The target is lactoylglutathione lyase from Pseudomonadota.

Target sequence: MKYLHTMIRVKNLDDSIHFYTEKLGMQLFKKSVNEQYKYTLAFVGYDESAMIELTYNWDNTEGYDLGTAFGHIALGHDDIYSLCDSLKKKGVTIKREPNPVLGGSTHIAFITDPDGYSIELIQTSTMSKTDAV

Starting antibody Fv, numbered sequentially along each chain: VH: QVQLQQSGAELARPGASVKLSCKASGYDFDTSNIQWLKQRPGQGLEWIGAINIFVNSKKFTQKFKDKATLTADKSSTTAYMQLSSLASEDSAVYYCARLENSLYIRFYWGQGTTLTVSS VL: QAVVTQESALTTSPGETVTLTCRSSTGFGENVFNINWVQEKPDHLFTGLIGGTSYRHPGVPARFSGSLIGDKAALIITGAQTEDEAIYFCALYYSQLFVFGGGTKLTVL

Computed backbone of the complex, before any changes:
């Protein structure tokens, strides 16, 4: 069994690809167009072992109601403080500034993608097996 | 404007090592993906490997995994390739290229560095 | 590992349409957007022409186009000019690696 990807729906594929690639340093691995069902898929990630599938439905430009059930996607980085400073300069919304988790030692931050999806940034050197992140 | 400025020509002896540099400007180096390629006289392009600077990850063809070392310095916006245990077959022009990680993959090329390995 | 094959040389005349082809030993499958075309002119001057199989990069002359024709990727030069004399490489992103073809030397006489 292999985990391949998580799919999210996006209102503007170019904006989402730009966010994950040019701002977050991911690579675009695959793009697929289905004219019959009017959608385009894009697969981004740091490698092909774990990808985000960006799904663009051609007829939906108003966006999606994300509801209350979605939490976040988590990305690890060696210095989330410097990263968040860089992301602010690129116009990325910092939902939560880098800080240790309440009651723990793991340093985390939250950012928002163009559609409002939460992304957790975890400083990998500070990760603890006992922290809830 | 994206620019990749490579270091000048290198002359080396067999068995030595050399470190080639690639100075980037005109874009966000910290999220860039830098490719390295080899071109021997009268030959096509041979892809050596790449470094994703954002996560500090490296990929190589099997041929080069023990020959080349890729590094980067974010403060100087410079990528490096070190070639070890030089031999005559390592004489070539070496290119760095930025892979633009956008909707349409695009290569932005450095001007090349000529390496001559002679006894 | 995939092998990318191109014509070694082609000759055309100014004003003619010429098609350069690129074939992968493993086929393209659903990776067709990963096909790139690069031009090498004298003094190691490399320019990206086409990405995503058919996307012409900004600043590239409109006479250059990319497509998929049967089992081959194609670079089409409509109305070739003398400055188009160059070596053209096809590059494929496959299995997390780039694979370059041997290049096609285009002569414009």
């Amino acid at each position: 069994m292999k985990y391949l990807h998580t799919m999210i729906r996006v209102k503007n594929l170019d904006d989402s690809i730009h966010f994950y690639t040019e701002k977050l340093g991911m690579q675009l691995f695959k793009k697929s167009v289905n004219e019959q069902y009017k959608y385009t898929l894009a697969f981004v990630g740091y490698d092909e072992s774990a990808m985000i599938e960006l799904t663009y439905n051609w007829d939906n430009t108003e966006g999606y109601d994300l509801g209350t059930a979605f939490g976040h996607i988590a990305l690890g980085h060696d210095d989330i403080y410097s990263l968040c400073d860089s992301l602010k300069k690129k116009g990325v919304t910092i939902k939560r500034e880098p800080n240790p988790v309440l009651g723990g030692s793991t340093h985390i931050a939250f950012i928002t993608d163009p559609d409002g999806y939460s992304i957790e940034l975890i400083q990998t050197s500070t990760m603890s097996k006992t922290d809830a992140v | 404007q994206v620019q990749l400025q490579q270091s000048g020509a290198e002359l080396a002896r067999p068995g030595a090592s050399v470190k080639l540099s690639c100075k980037a400007s005109g874009y966000d180096f910290d999220t860039s993906n830098i490719q390295w390629l080899k071109q021997r006289p009268g030959q096509g392009l041979e892809w050596i490997g790449a470094i994703n600077i954002f996560v500090n990850s490296k990929k190589f063809t099997q041929k080069f995994k023990d020959k080349a070392t890729l590094t980067a310095d974010k403060s100087s916006t410079t990528a490096y390739m070190q070639l070890s245990s030089l031999a005559s077959e390592d004489s070539a022009v070496y290119y760095c290229a930025r892979l633009e990680n956008s909707l349409y993959i695009r290569f932005y090329w450095g001007q090349g560095t000529t390496l001559t390995v002679s006894s | 590992q995939a092998v990318v094959t191109q014509e070694s040389a082609l000759t055309t005349s100014p004003g003619e349409t010429v098609t350069l082809t690129c074939r992968s030993s493993t086929g393209f499958g659903e990776n067709v957007f990963n096909i790139n075309w690069v031009q090498e002119k004298p003094d190691h001057l490399f320019t990206g022409l086409i990405g995503g199989t058919s996307y012409r990069h900004p600043g590239v002359p409109a006479r250059f186009s990319g497509s998929l024709i049967g089992d081959k990727a194609a670079l089409i030069i409509t109305g070739a000019q003398t400055e188009d004399e160059a070596i053209y490489f096809c590059a494929l992103y496959y299995s997390q690696l780039f694979v370059f073809g041997g290049g096609t030397k285009l002569t414009v006489l």

All structures and binding effects described here came from computation, not from measurement.

Round 1 made the replacement heavy Thr31Phe in CDR-H1. The threonine hydrogen-bonded to the backbone of target Glu22 and rested against target Gly25. With Thr31Phe, the predicted association with the target seemed to deteriorate. No reliable binding geometry emerged, perhaps because a phenyl ring was too bulky to sit so close to the target's main chain.

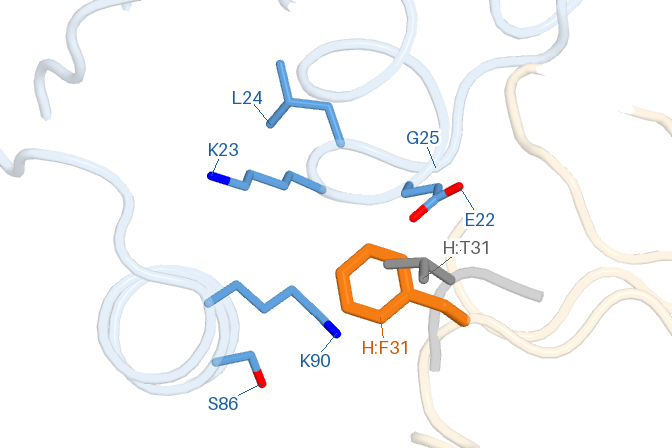
Heavy Thr31Phe near target Glu22 and Gly25, with the old side chain gray, the new one orange and target residues blue. These views use one predicted model apiece and draw its polar contacts as dashes; the text goes by what most predictions agree on, which may be fewer bonds.

Round 2 tried heavy Leu103Met in CDR-H3, where the leucine lay against target Asp14. The thing to know about Leu103Met is that it left the modelled interaction about as strong as before. Methionine added contact with target Leu13 and a backbone hydrogen bond to target Lys31, but heavy Phe54, light Tyr93 and light Gln96 lost contacts. Gains and losses may have cancelled, and the starting design remained the baseline.

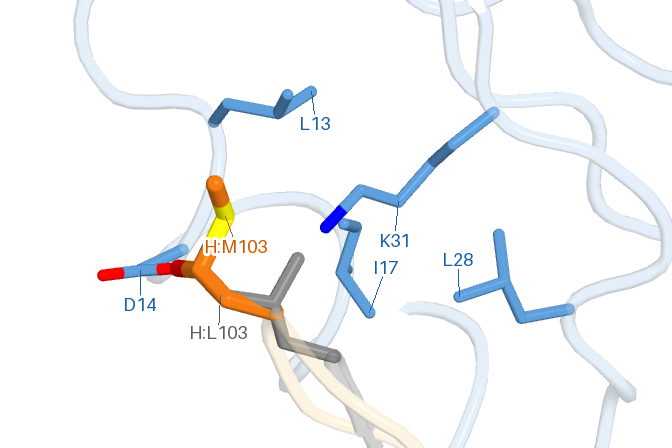
Heavy Leu103Met with target Leu13, Asp14 and Lys31.

Round 3 tested heavy Arg106Tyr, at a CDR-H3 position with no lasting target contact. On this prediction, Arg106Tyr would make binding weaker. The variant could not be placed with confidence, and direct contacts did not explain the loss.

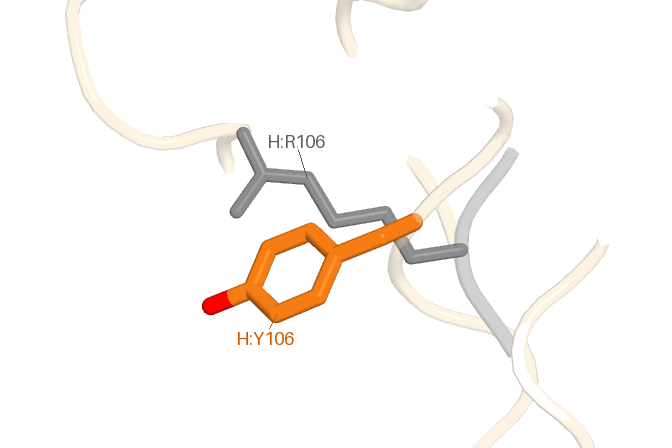
Heavy Arg106Tyr, with no target residue close enough to be drawn.

Round 4 brought heavy Phe54Leu in CDR-H2. The phenylalanine nestled among target Leu24, Gly25, Tyr46, His77 and Leu83, with a backbone hydrogen bond to His77. With Phe54Leu, the computed association seemed to deteriorate sharply. The complex no longer had a dependable arrangement. Leucine is also hydrophobic, so the site probably needed the size or flat face of the ring.

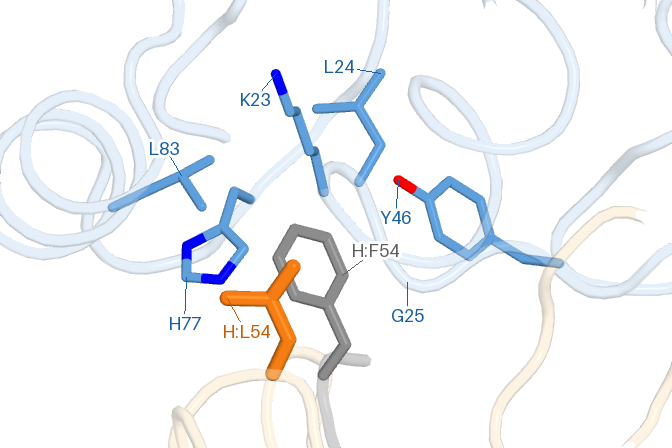
Heavy Phe54Leu among target Leu24, Gly25, Tyr46, His77 and Leu83.

Round 5 examined heavy Ser102Leu in CDR-H3. The serine only grazed target Ile17, Thr21, Glu22 and Leu28. The thing to know about Ser102Leu is that it greatly weakened the predicted interaction. No trustworthy pose was found. Hydrophobic neighbors do not guarantee a cavity, and there may have been room only for a small residue.

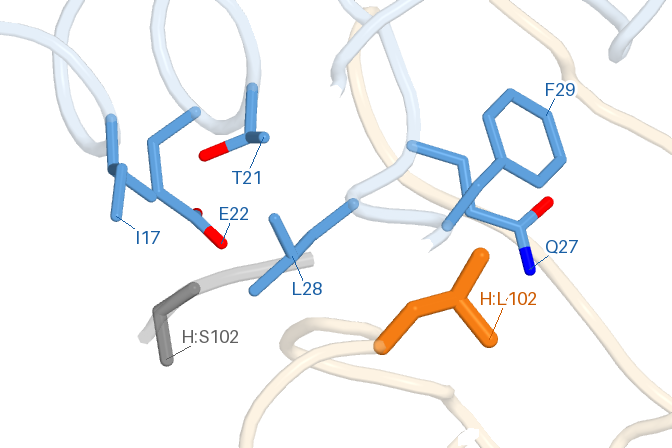
Heavy Ser102Leu, laid onto the baseline pose, near target Ile17, Thr21, Glu22 and Leu28.

Round 6 turned to light Ser95Arg in CDR-L3, where the serine made marginal contact with target Glu48. On this prediction, Ser95Arg would make binding weaker. Its placement on the target was uncertain. Arginine can pair with glutamate, but an opposite charge nearby was apparently not enough to accommodate so long a side chain.

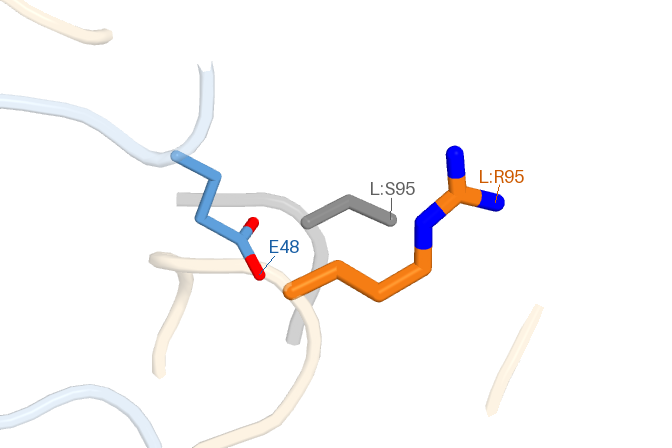
Light Ser95Arg beside target Glu48.

Round 7 tried heavy Thr31Val, at the threonine that bonded to the backbone of target Glu22 and touched Gly25. With Thr31Val, the modelled association seemed to hold, and the baseline was unchanged. Valine kept the Gly25 contact without the hydrogen bond, while other contacts came and went. Since valine has threonine's shape but no hydroxyl, size probably mattered more here than hydrogen bonding.

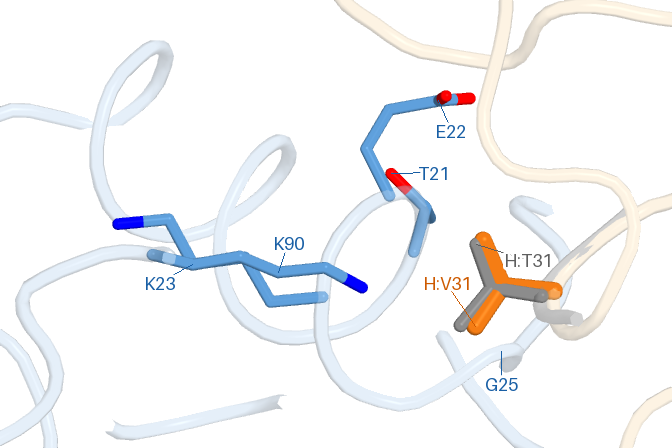
Heavy Thr31Val near target Glu22 and Gly25.

Round 8 made the replacement light Tyr93Trp in CDR-L3. The tyrosine hydrogen-bonded to target Gln27 and lay against both Gln27 and Phe29. The thing to know about Tyr93Trp is that it greatly strengthened the predicted interaction, so this variant became the baseline. The binder shifted, and tryptophan covered the target strand along Leu28, Phe29, Lys30 and Lys31. Heavy Asn101 and Leu103 gained hydrogen bonds to target Glu22 and Asp14, respectively, while heavy Asn52 and Phe54 lost theirs to target Gly25 and His77. The broad indole probably suited this stretch of nonpolar side chains and lysine stems, although the shift may also have contributed.

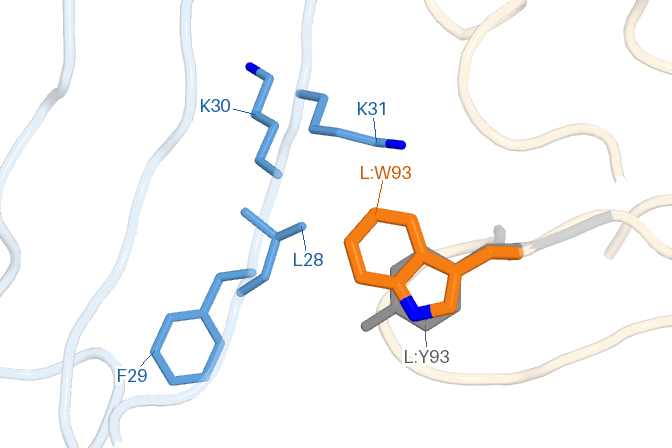
Light Tyr93Trp along target Leu28 to Lys31, with the old binder laid onto the new pose.

Round 9 tested heavy Thr31Phe on the new baseline, where the threonine still met the backbone of target Glu22 and touched Gly25. On this prediction, Thr31Phe would make binding much weaker. Again no convincing geometry appeared, suggesting that the shift had opened no space for a ring.

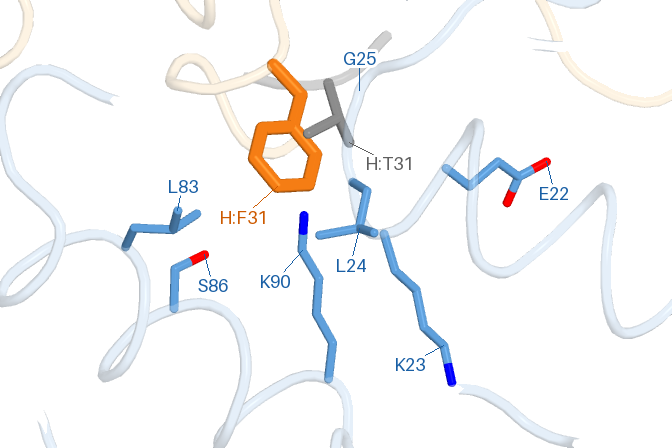
Heavy Thr31Phe near target Glu22, Gly25 and Lys90.

Round 10 examined heavy Ser57Arg in CDR-H2, where the serine brushed target Gln27. With Ser57Arg, the computed association seemed to deteriorate. Yet arginine formed a salt bridge with target Asp47 and a hydrogen bond to the backbone of Tyr46. Among other rearrangements, heavy Asn101 lost a hydrogen bond to target Glu22, and light Glu30 left target Ser32. The new charge pair may not have repaid those losses.

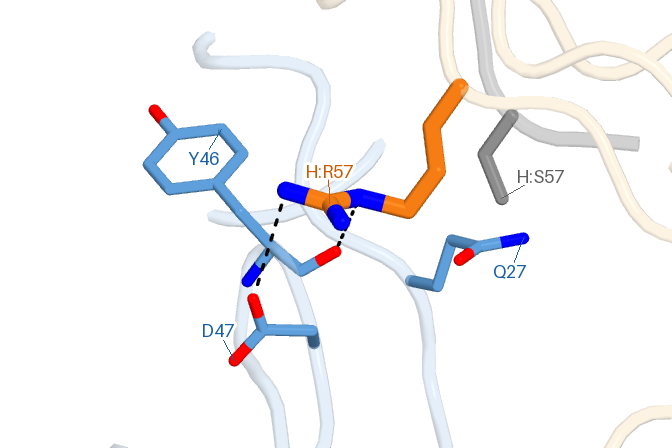
Heavy Ser57Arg with target Gln27, Tyr46 and Asp47.

Round 11 brought heavy Tyr104Arg in CDR-H3. The tyrosine had only glancing contact with target Asp14. The thing to know about Tyr104Arg is that it severely weakened the modelled interaction. The binder found no clear position. So slight a contact did not explain this, though a positive charge may have been unwelcome near target Lys30 and Lys31.

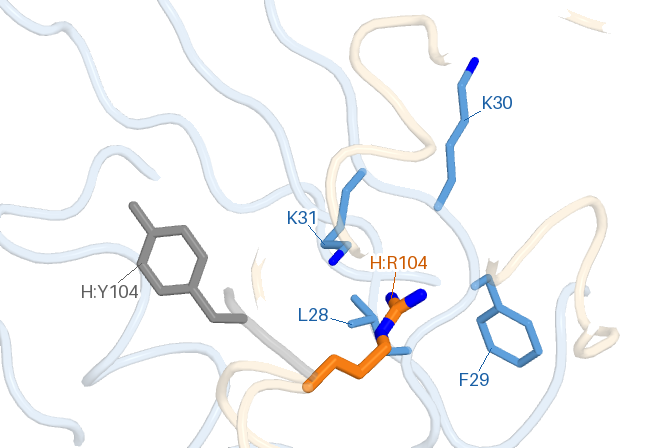
Heavy Tyr104Arg, laid onto the baseline pose, near target Leu28 to Lys31.

Round 12 tried light Gln96Asn in CDR-L3, where the glutamine leaned on target Phe29. On this prediction, Gln96Asn would make binding much weaker. Asparagine still touched Phe29, but the binder moved. Some contacts of the starting design returned, while the hydrogen bonds gained in round 8 by heavy Asn101 and Leu103 disappeared. Glutamine's extra methylene may have helped sustain the baseline's orientation.

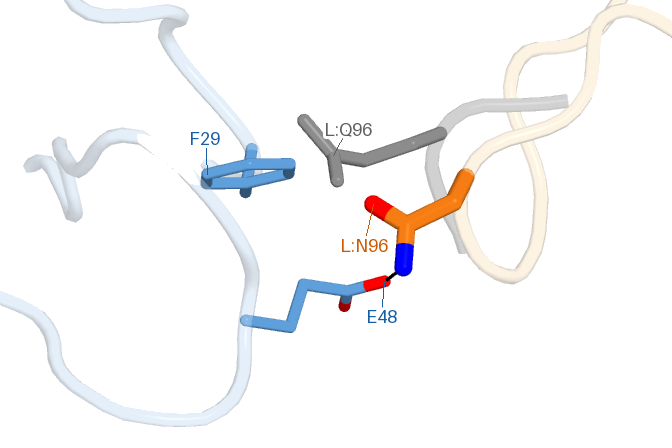
Light Gln96Asn near target Phe29 and Glu48, with the old binder laid onto the new pose.

Round 13 tested heavy Asp28Asn in CDR-H1. The aspartate formed a salt bridge with target Lys90. With Asp28Asn, the predicted association seemed to hold, and the baseline stayed. Asparagine still touched Lys90, and heavy Asp30 took over the salt bridge, which probably compensated for the lost charge.

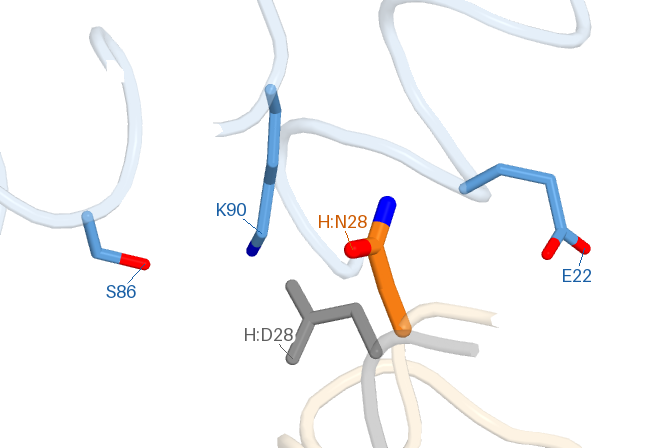
Heavy Asp28Asn near target Ser86 and Lys90.

Round 14 examined heavy Leu103Ile. The leucine touched target Asp14 and made backbone hydrogen bonds to Asp14 and Lys31. The thing to know about Leu103Ile is that it left the computed interaction essentially alone, so it was not adopted. Isoleucine kept both bonds and also reached target Leu13. Bonds made through the backbone may explain why similar hydrophobic side chains were interchangeable here.

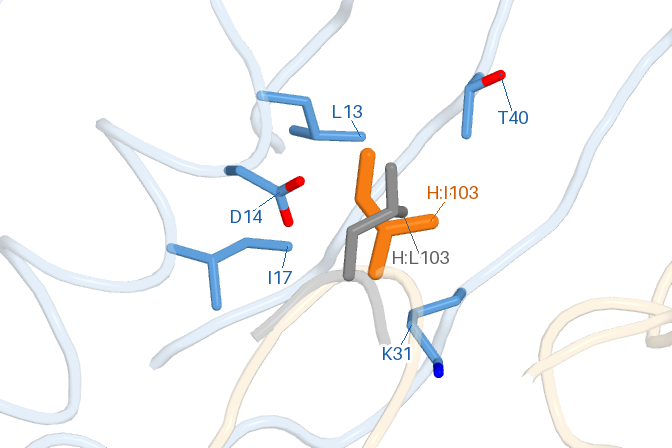
Heavy Leu103Ile with target Leu13, Asp14 and Lys31.

Round 15 made the replacement light Phe33Leu in CDR-L1. The phenylalanine rested on target Val33 and made a backbone hydrogen bond to target Lys31. On this prediction, Phe33Leu would make binding stronger, and it joined the baseline. Leucine kept the Val33 contact but not the hydrogen bond. Light Val32 also reached target Val33, light Glu30 formed a salt bridge with target Lys30, and heavy Leu103 met target Leu13, although heavy Phe54 left target His77. The smaller side chain probably let the loop settle closer to the strand.

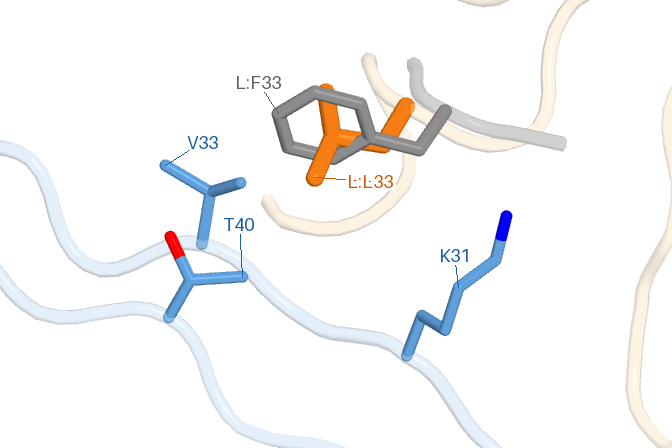
Light Phe33Leu near target Lys31, Val33 and Thr40.

Round 16 tried heavy Leu99Ala in CDR-H3, where the leucine scarcely reached target Glu22. With Leu99Ala, the modelled association seemed to deteriorate badly. No well-defined complex resulted. Target contacts offered little explanation, so the leucine may have supported the loop from within.

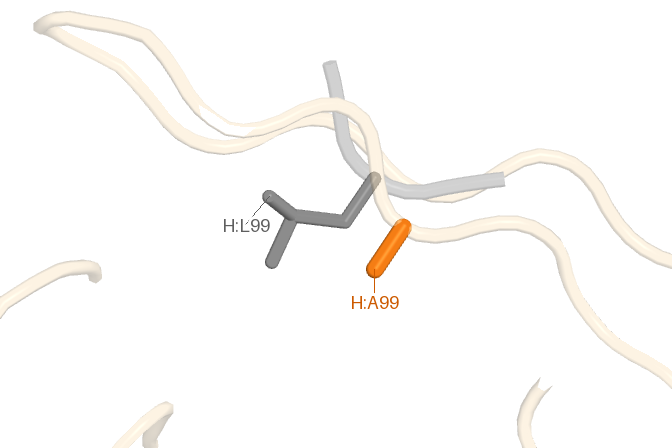
Heavy Leu99Ala, with no target residue near enough to show.

The best design carried light Tyr93Trp/Phe33Leu with an unchanged heavy chain. It was predicted to bind far better than the start, through a confidently modelled interface.

Final sequence: VH: QVQLQQSGAELARPGASVKLSCKASGYDFDTSNIQWLKQRPGQGLEWIGAINIFVNSKKFTQKFKDKATLTADKSSTTAYMQLSSLASEDSAVYYCARLENSLYIRFYWGQGTTLTVSS VL: QAVVTQESALTTSPGETVTLTCRSSTGFGENVLNINWVQEKPDHLFTGLIGGTSYRHPGVPARFSGSLIGDKAALIITGAQTEDEAIYFCALWYSQLFVFGGGTKLTVL

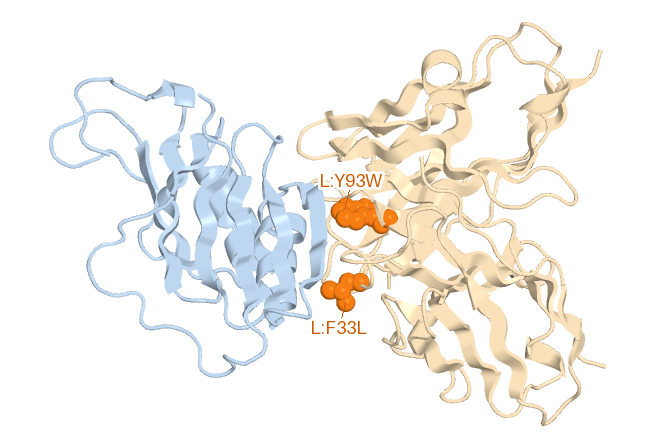
The final complex, with the target pale blue, the binder pale orange and side chains differing from the start shown as orange spheres.

Taken together, the predictions favored close coverage of the target strand from Gln27 to Val33. That meant a broad tryptophan at light 93, leucine rather than phenylalanine at light 33, and the full length of glutamine at light 96. In the heavy chain, they favored an aromatic ring at 54 against target Gly25 and Tyr46, and a compact residue at 31. Heavy 103 accepted leucine, isoleucine or methionine, and heavy 28 could lose its charge with Asp30 nearby. Heavy Arg98 and Asn101 held target Glu22, and light Glu30 paired with target Lys30, though none of these binder residues was varied.

The predictions disfavored phenylalanine at heavy 31, leucine at heavy 102, and arginine at heavy 57, heavy 104 or light 95, even where it formed a salt bridge. They also favored keeping heavy Leu99, Tyr104 and Arg106, which mattered to computed binding despite making little or no contact with the target.